The target is the mammalian cell entry protein from the Mycobacterium simiae complex.

Target sequence: MVASASLGASGYMVWQHHTAVHNRQLAAEFTAAARQAVSALMSIDPDHAKESVQRMIDTSTGDQKNQLSVLSLLIVKKAEESKVGSNVTVEAVAVESLSENSGVVLVAVKTAPFGPDNAKPPPALFRLNVNMDREGGQLKMSKVDFLS

Starting binder: DLIEILKELLSNGDSTAANVFILRLLLSDDDGDDDDDDIEEIIEIIEEFFPDGSVIYFFLRFFL

All structures here are computed, and the effect of each replacement is inferred from a modelled interface rather than measured.

The first round changes the binder's Asp52 to Asn, Ser54 to Asp and Phe62 to Trp. Would discarding this design mean missing a better binder?

Prediction: Yes, it binds better and becomes the running best. In the binder's loop, Asp52 sits close to the target's Asp63. Neutral Asn removes that pairing of like charges and hydrogen-bonds to the target's Ser142 backbone. On helix 4, Asp54 keeps a bond to the target's Val144 and adds one to the Phe146 backbone, despite lying near acidic Asp145. Trp62, like Phe, meets the target's Ser86, Pro113 and Pro121. No single replacement can take the credit.

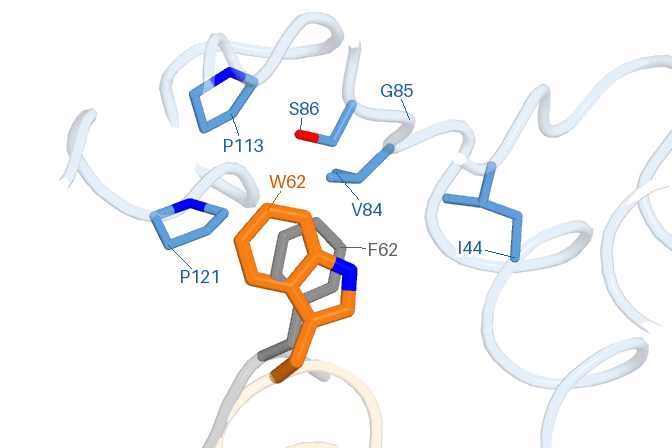
Phe62 to Trp near the target's Val84, Ser86, Pro113 and Pro121, with the old side chain gray, the new one orange and target residues blue. Here and below, any dashes link polar atoms that lie close in one sampled model; the text follows the consensus of the predictions, so the two can differ.

How would you characterise the effect of Phe50 to Arg?

Prediction: Impaired binding, so Phe stays. This loop residue rests against the target's Asp63 and Asn66, with a backbone hydrogen bond to Gln67. Arg might seem a natural partner for Asp63, but it makes no lasting contact. The binder shifts, and its Asn19 loses bonds to the target's Ser69 and Ser72. The ring probably helps seat the loop.

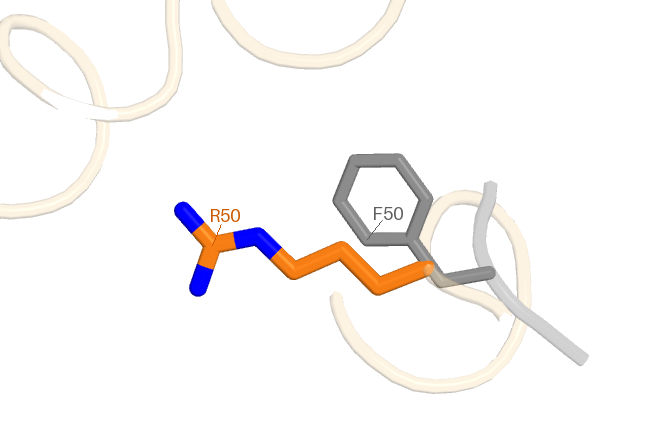
Phe50 to Arg, with the old binder laid onto the new pose and no target residue close enough to draw.

True or false: compared with the running best, Phe58 to Tyr changes binding very little.

Prediction: False; binding improves, and Tyr58 is carried forward. Both rings lie on helix 4 against the target's Met42, Phe126 and Phe146, a hydrophobic patch suited to aromatics. The added hydroxyl has no evident hydrogen-bond partner. The binder's Ile22 gains contact with the target's Leu71, but the contacts do not clearly explain the improvement.

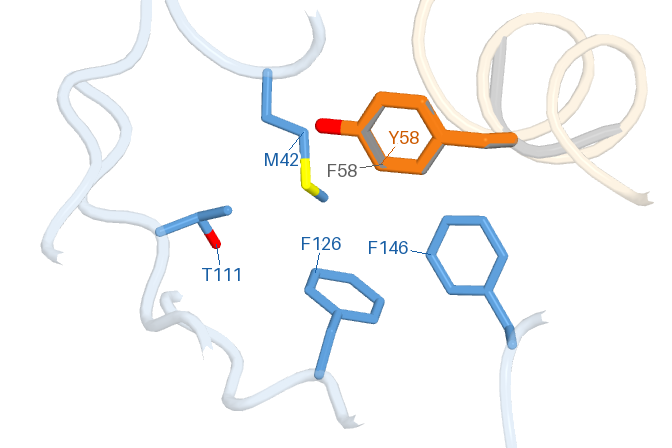
Phe58 to Tyr beside the target's Met42, Thr111, Phe126 and Phe146.

Suppose we pass over Phe50 to Tyr, Ile56 to Thr and Trp62 to Phe, made together. Do we miss a better binder?

Prediction: No; binding declines sharply, and the running best stands. Tyr50 preserves the loop's contacts. On helix 4, the smaller, polar Thr56 keeps the target's Leu71 but loses Gln67, while Phe62 gives up Trp's reach to the target's Ile44 and Gly85. Thinner packing along this helix is a plausible cause, though the replacements cannot be separated.

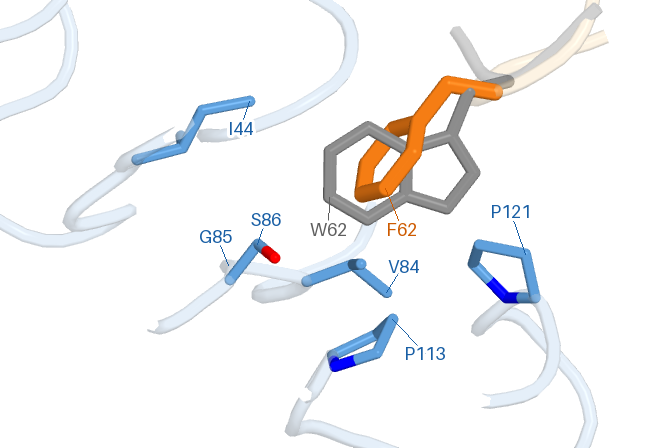
Trp62 to Phe among the target's Ile44, Val84, Gly85, Ser86, Pro113 and Pro121.

What is the outcome of combining Ala18 to Leu, Leu23 to Ile and Asp54 to Leu?

Prediction: Severely impaired binding, and none is kept. The complex cannot be modelled reliably, so only the old contacts can guide us. On helix 2, Ala18 grazes the target's Val70, and Leu23 meets Leu73, Leu74 and Lys77. Asp54 hydrogen-bonds along a target strand. Leu could crowd position 18 or suit the polar setting of 54 poorly, but both are guesses.

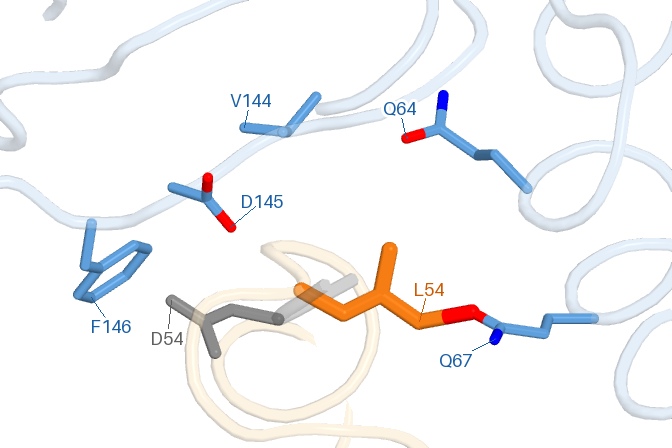
Asp54 to Leu with the target's Gln64, Gln67, Val144, Asp145 and Phe146.

True or false: Ser15 to Val leaves binding much as it is.

Prediction: False; binding improves, and Val15 joins the running best. On helix 2, Ser only brushes the target's Val70, whereas Val fits against both Ser69 and Val70. Its branched, nonpolar side chain probably covers this stretch of target helix better. Farther away, the binder's Trp62 now lies against the target's Pro121, Pro122 and Phe126.

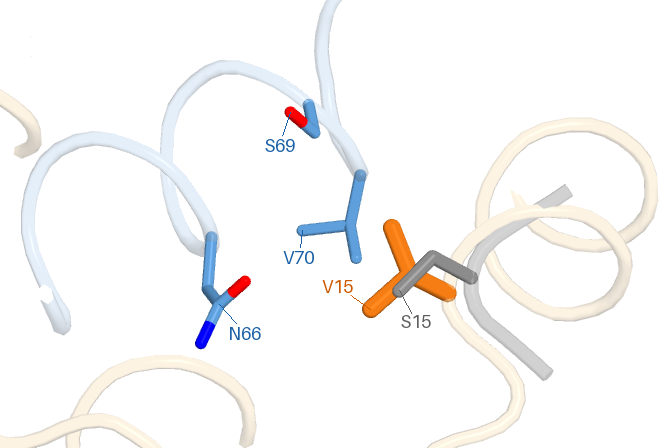
Ser15 to Val beside the target's Asn66, Ser69 and Val70.

Would we overlook a better binder by dropping the combination of Leu23 to Tyr, Leu26 to Ile and Phe50 to Trp?

Prediction: No, it binds about the same, and the running best is unchanged. Tyr23 keeps the target's Leu73 and Lys77 but loses Leu74, which Ile26, also on helix 2, touches just as Leu did. Trp50 retains Phe's contacts and extends to the target's Gln67 and Val70. Gains and losses may cancel, or each may matter little.

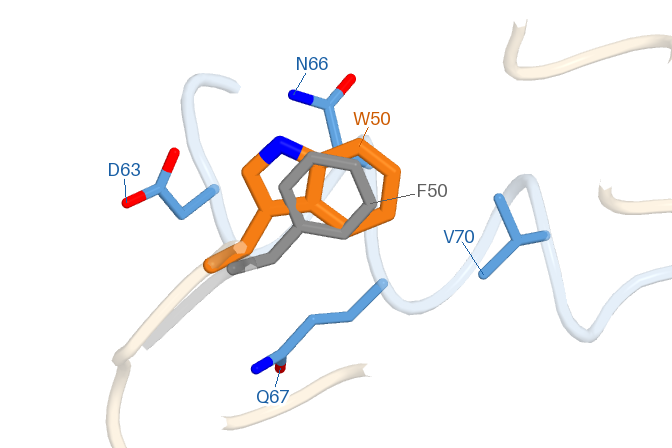
Phe50 to Trp against the target's Asp63, Asn66, Gln67 and Val70.

How does binding respond to Ile39 to Ala?

Prediction: It is impaired, so Ile remains. Neither side chain at this helix 3 position holds a contact with the target. Yet the binder's Trp62 moves off the target's Pro122 and Phe126 toward Val84 and Ser86, and its Phe63 loses the target's Ile44. Ile39 may support the binder's own fold and so position the interface indirectly.

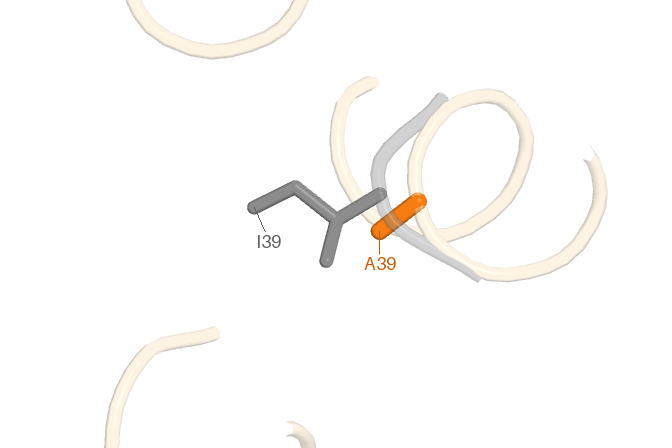
Ile39 to Ala, with no target residue near enough to draw.

True or false: Trp62 to Leu makes little difference to binding.

Prediction: False; binding deteriorates, and Trp is retained. Its broad ring spans the target's Pro121, Pro122 and Phe126, while Leu reaches only Val84 and Pro121. Aromatic faces stack well against proline rings, which a smaller aliphatic side chain probably cannot match. The binder's Glu47 also loses its hydrogen bond to the target's Gln67.

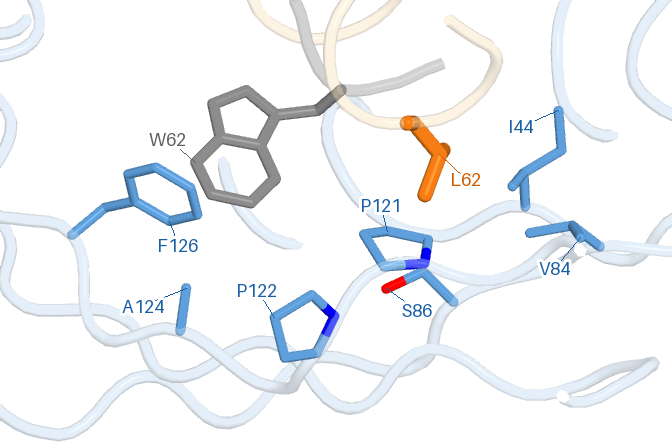
Trp62 to Leu near the target's Val84, Pro121, Pro122 and Phe126.

If Leu23 to Gly is left off the panel, does a better binder go with it?

Prediction: No, binding is about the same, and Leu stays. Gly gives up the contacts with the target's Leu73, Leu74 and Lys77. Meanwhile the binder's Leu10 and Ala18 settle against the target's Val70, and its Val15 reaches Asn66. These may compensate, or Leu23 may contribute less than its contacts suggest.

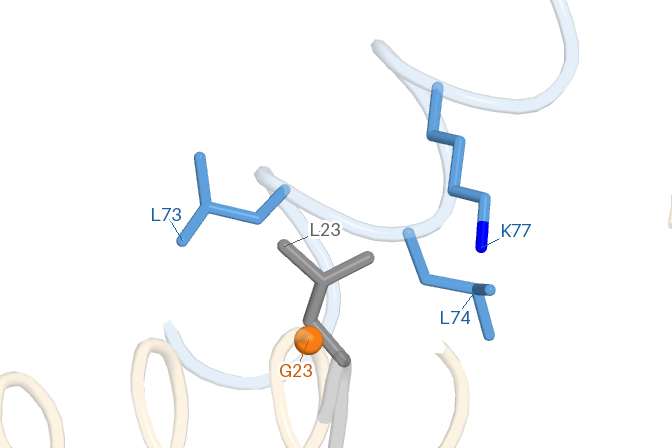
Leu23 to Gly opposite the target's Leu73, Leu74 and Lys77.

Characterise the joint effect of Leu26 to Phe, Ile43 to Leu and Asp54 to Asn.

Prediction: Impaired binding, so all are set aside. Phe26 still meets the target's Leu74, but on helix 3, Leu43 loosens Ile's contact with Leu71. Asn54 removes the like charge beside the target's Asp145 and hydrogen-bonds to it, yet loses the bond to Phe146. The binder's Asn52 also lets go of the target's Ser142. A poorer fit along that strand may contribute, though no replacement is isolated.

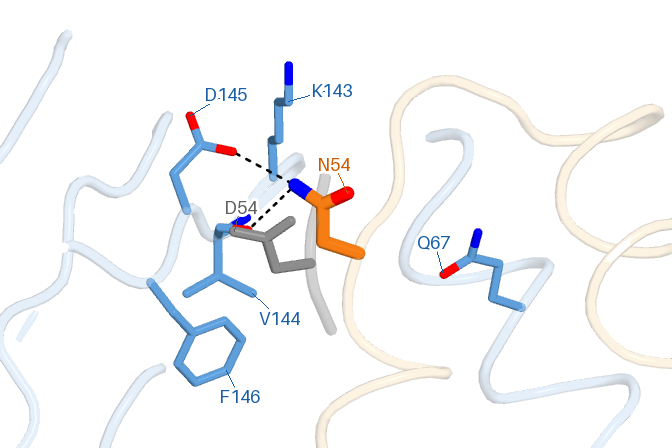
Asp54 to Asn beside the target's Lys143, Val144, Asp145 and Phe146.

True or false: Asn19 to Gln, Ile56 to Thr and Trp62 to Phe together hardly alter binding.

Prediction: False; binding deteriorates greatly, and the running best holds. From helix 2, Asn19 hydrogen-bonds to the backbone of the target's Ser69, Ser72 and Leu73, and to the Ser72 side chain. The longer Gln keeps only the Ser69 backbone and Ser72 side-chain bonds. Thr56 again loses the target's Gln67, and Phe62 leaves Pro122 and Phe126. Both designs with Thr56 and Phe62 fare badly, casting suspicion on that pair.

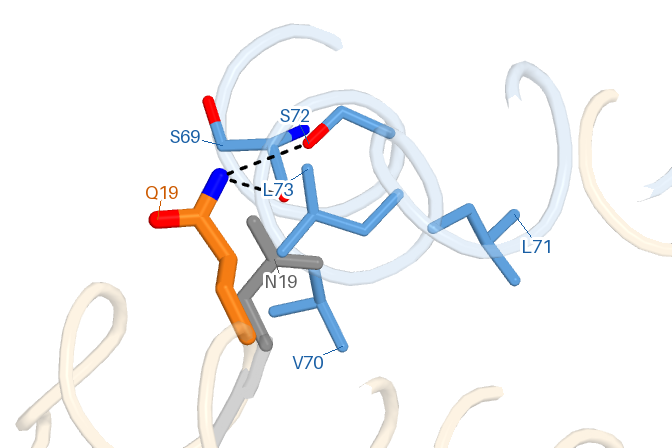
Asn19 to Gln along the target's helix from Ser69 to Leu73.

Would skipping Ile22 to Val cost us a better binder?

Prediction: No, it binds about the same, so Ile stays in the running best. On helix 2, Ile lies against the target's Val70, while the shorter Val only skims Val70, Leu71 and Leu74. The binder's Leu10 and Ala18 close in on Val70, perhaps making up the difference.

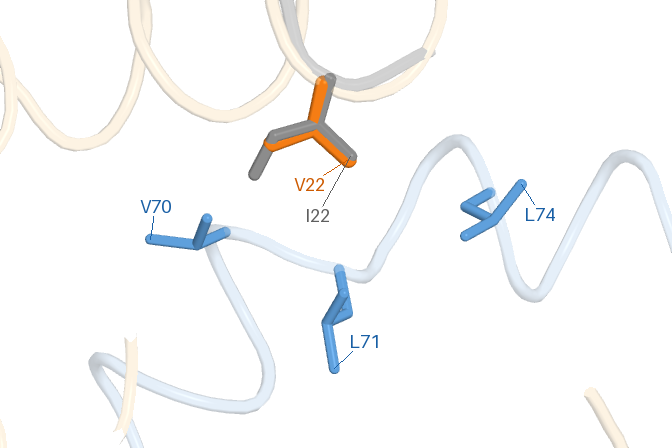
Ile22 to Val near the target's Val70, Leu71 and Leu74.

What happens to binding with Phe21 to Thr, Ile22 to Val and Leu26 to Ile?

Prediction: It improves, and all three enter the running best. Along helix 2, position 21 has no stable target contact either way. Val22 trades the target's Val70 for Leu74, which Ile26 also touches. The binder's Leu10 and Ala18 take up Val70, but they have done so before without benefit. Since Val22 alone changes little, the gain may involve Thr21, Ile26 or the combination; the contacts do not settle it.

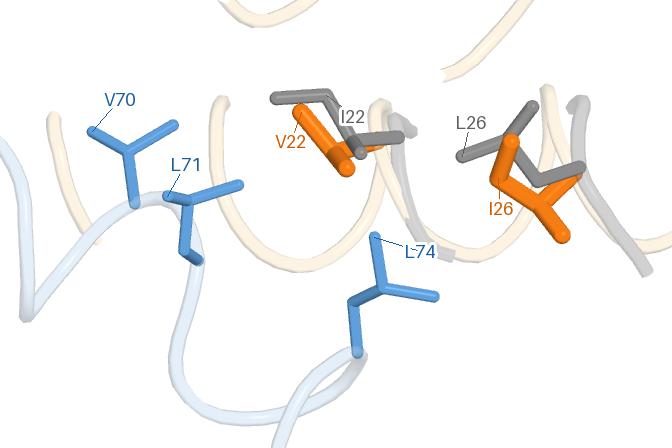
Ile22 to Val and Leu26 to Ile beside the target's Val70, Leu71 and Leu74.

True or false: binding barely changes with Leu23 to Gly, Asp30 to Glu and Trp62 to Leu.

Prediction: False; binding deteriorates, and the running best is kept. Gly23 loses the target's Lys77 and scarcely reaches Leu73, while loop position 30 makes no steady contact with either acid. Leu62 leaves the target's Pro122 and Phe126 for Val84, Ser86 and Pro113, keeping Pro121. Leu62 is the likeliest cause, since in an earlier background it lowers predicted binding alone and Gly23 does not.

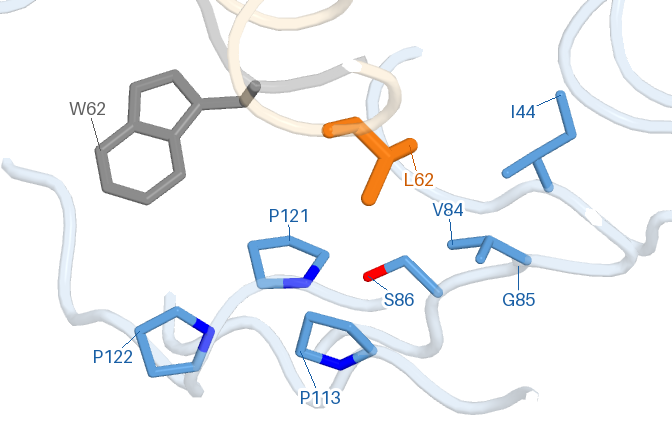
Trp62 to Leu near the target's Val84, Ser86, Pro113, Pro121 and Pro122.

Take Asn19 to His, Asp34 to Thr and Ile43 to Phe together. Would rejecting them mean missing a better binder?

Prediction: No; binding falls steeply, and none is adopted. His19 still touches the target's Val70 and Leu73 but makes none of Asn's hydrogen bonds. On helix 3, position 34 stays clear of the target, and Phe43 meets its Leu71 as Ile does. The lost bonds are a plausible cause, although the bulkier Phe could also disturb the fit.

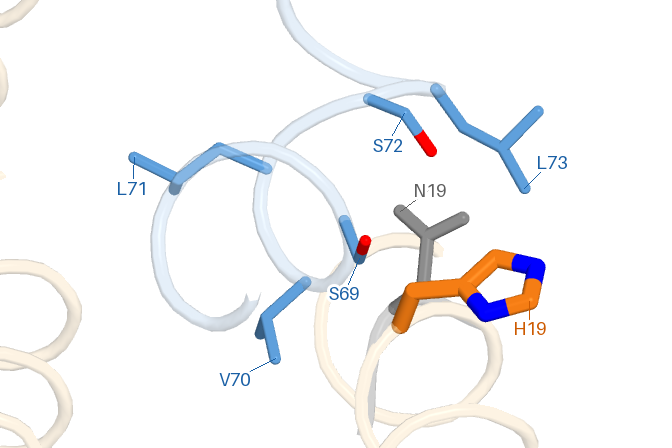
Asn19 to His against the target's Ser69, Val70, Ser72 and Leu73.

The best design overall comes from round 14 and is predicted to bind far better than the start, with a confidently modelled interface. It carries Val15, Thr21, Val22, Ile26, Asn52, Asp54, Tyr58 and Trp62.

Final binder: DLIEILKELLSNGDVTAANVTVLRLILSDDDGDDDDDDIEEIIEIIEEFFPNGDVIYYFLRWFL

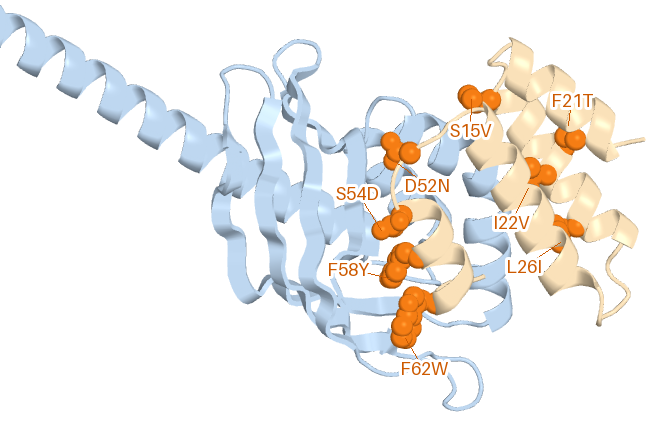
The whole final complex, with the target pale blue, the binder pale orange and side chains that differ from the start as orange spheres.

So what does this target want? The predictions favor large aromatics on the binder's helix 4: Tyr58 against the target's Met42, Phe126 and Phe146, and Trp62 against its Pro121, Pro122 and Phe126. The binder's Val55, Phe59 and Phe63 extend this hydrophobic face, though they are never varied.

Along the target's helix from Asp63 to Lys77, the predictions favor Val at binder position 15, a ring at 50 and, less certainly, Ile at 43 and 56. Modest nonpolar side chains suit 22 and 26, while 23 is forgiving. Polar groups belong where they can hydrogen-bond: Asn19 to the target's Ser69, Ser72 and Leu73, and Asn52 and Asp54 to its strand from Ser142 to Phe146, although these positions are changed only alongside others.

The predictions argue against Arg at 50, Leu at 62 and trimming Ile39 to Ala, even though it lies off the interface. With less certainty, they also discourage pairing Thr56 with Phe62 and replacing Asn19 or Asp54.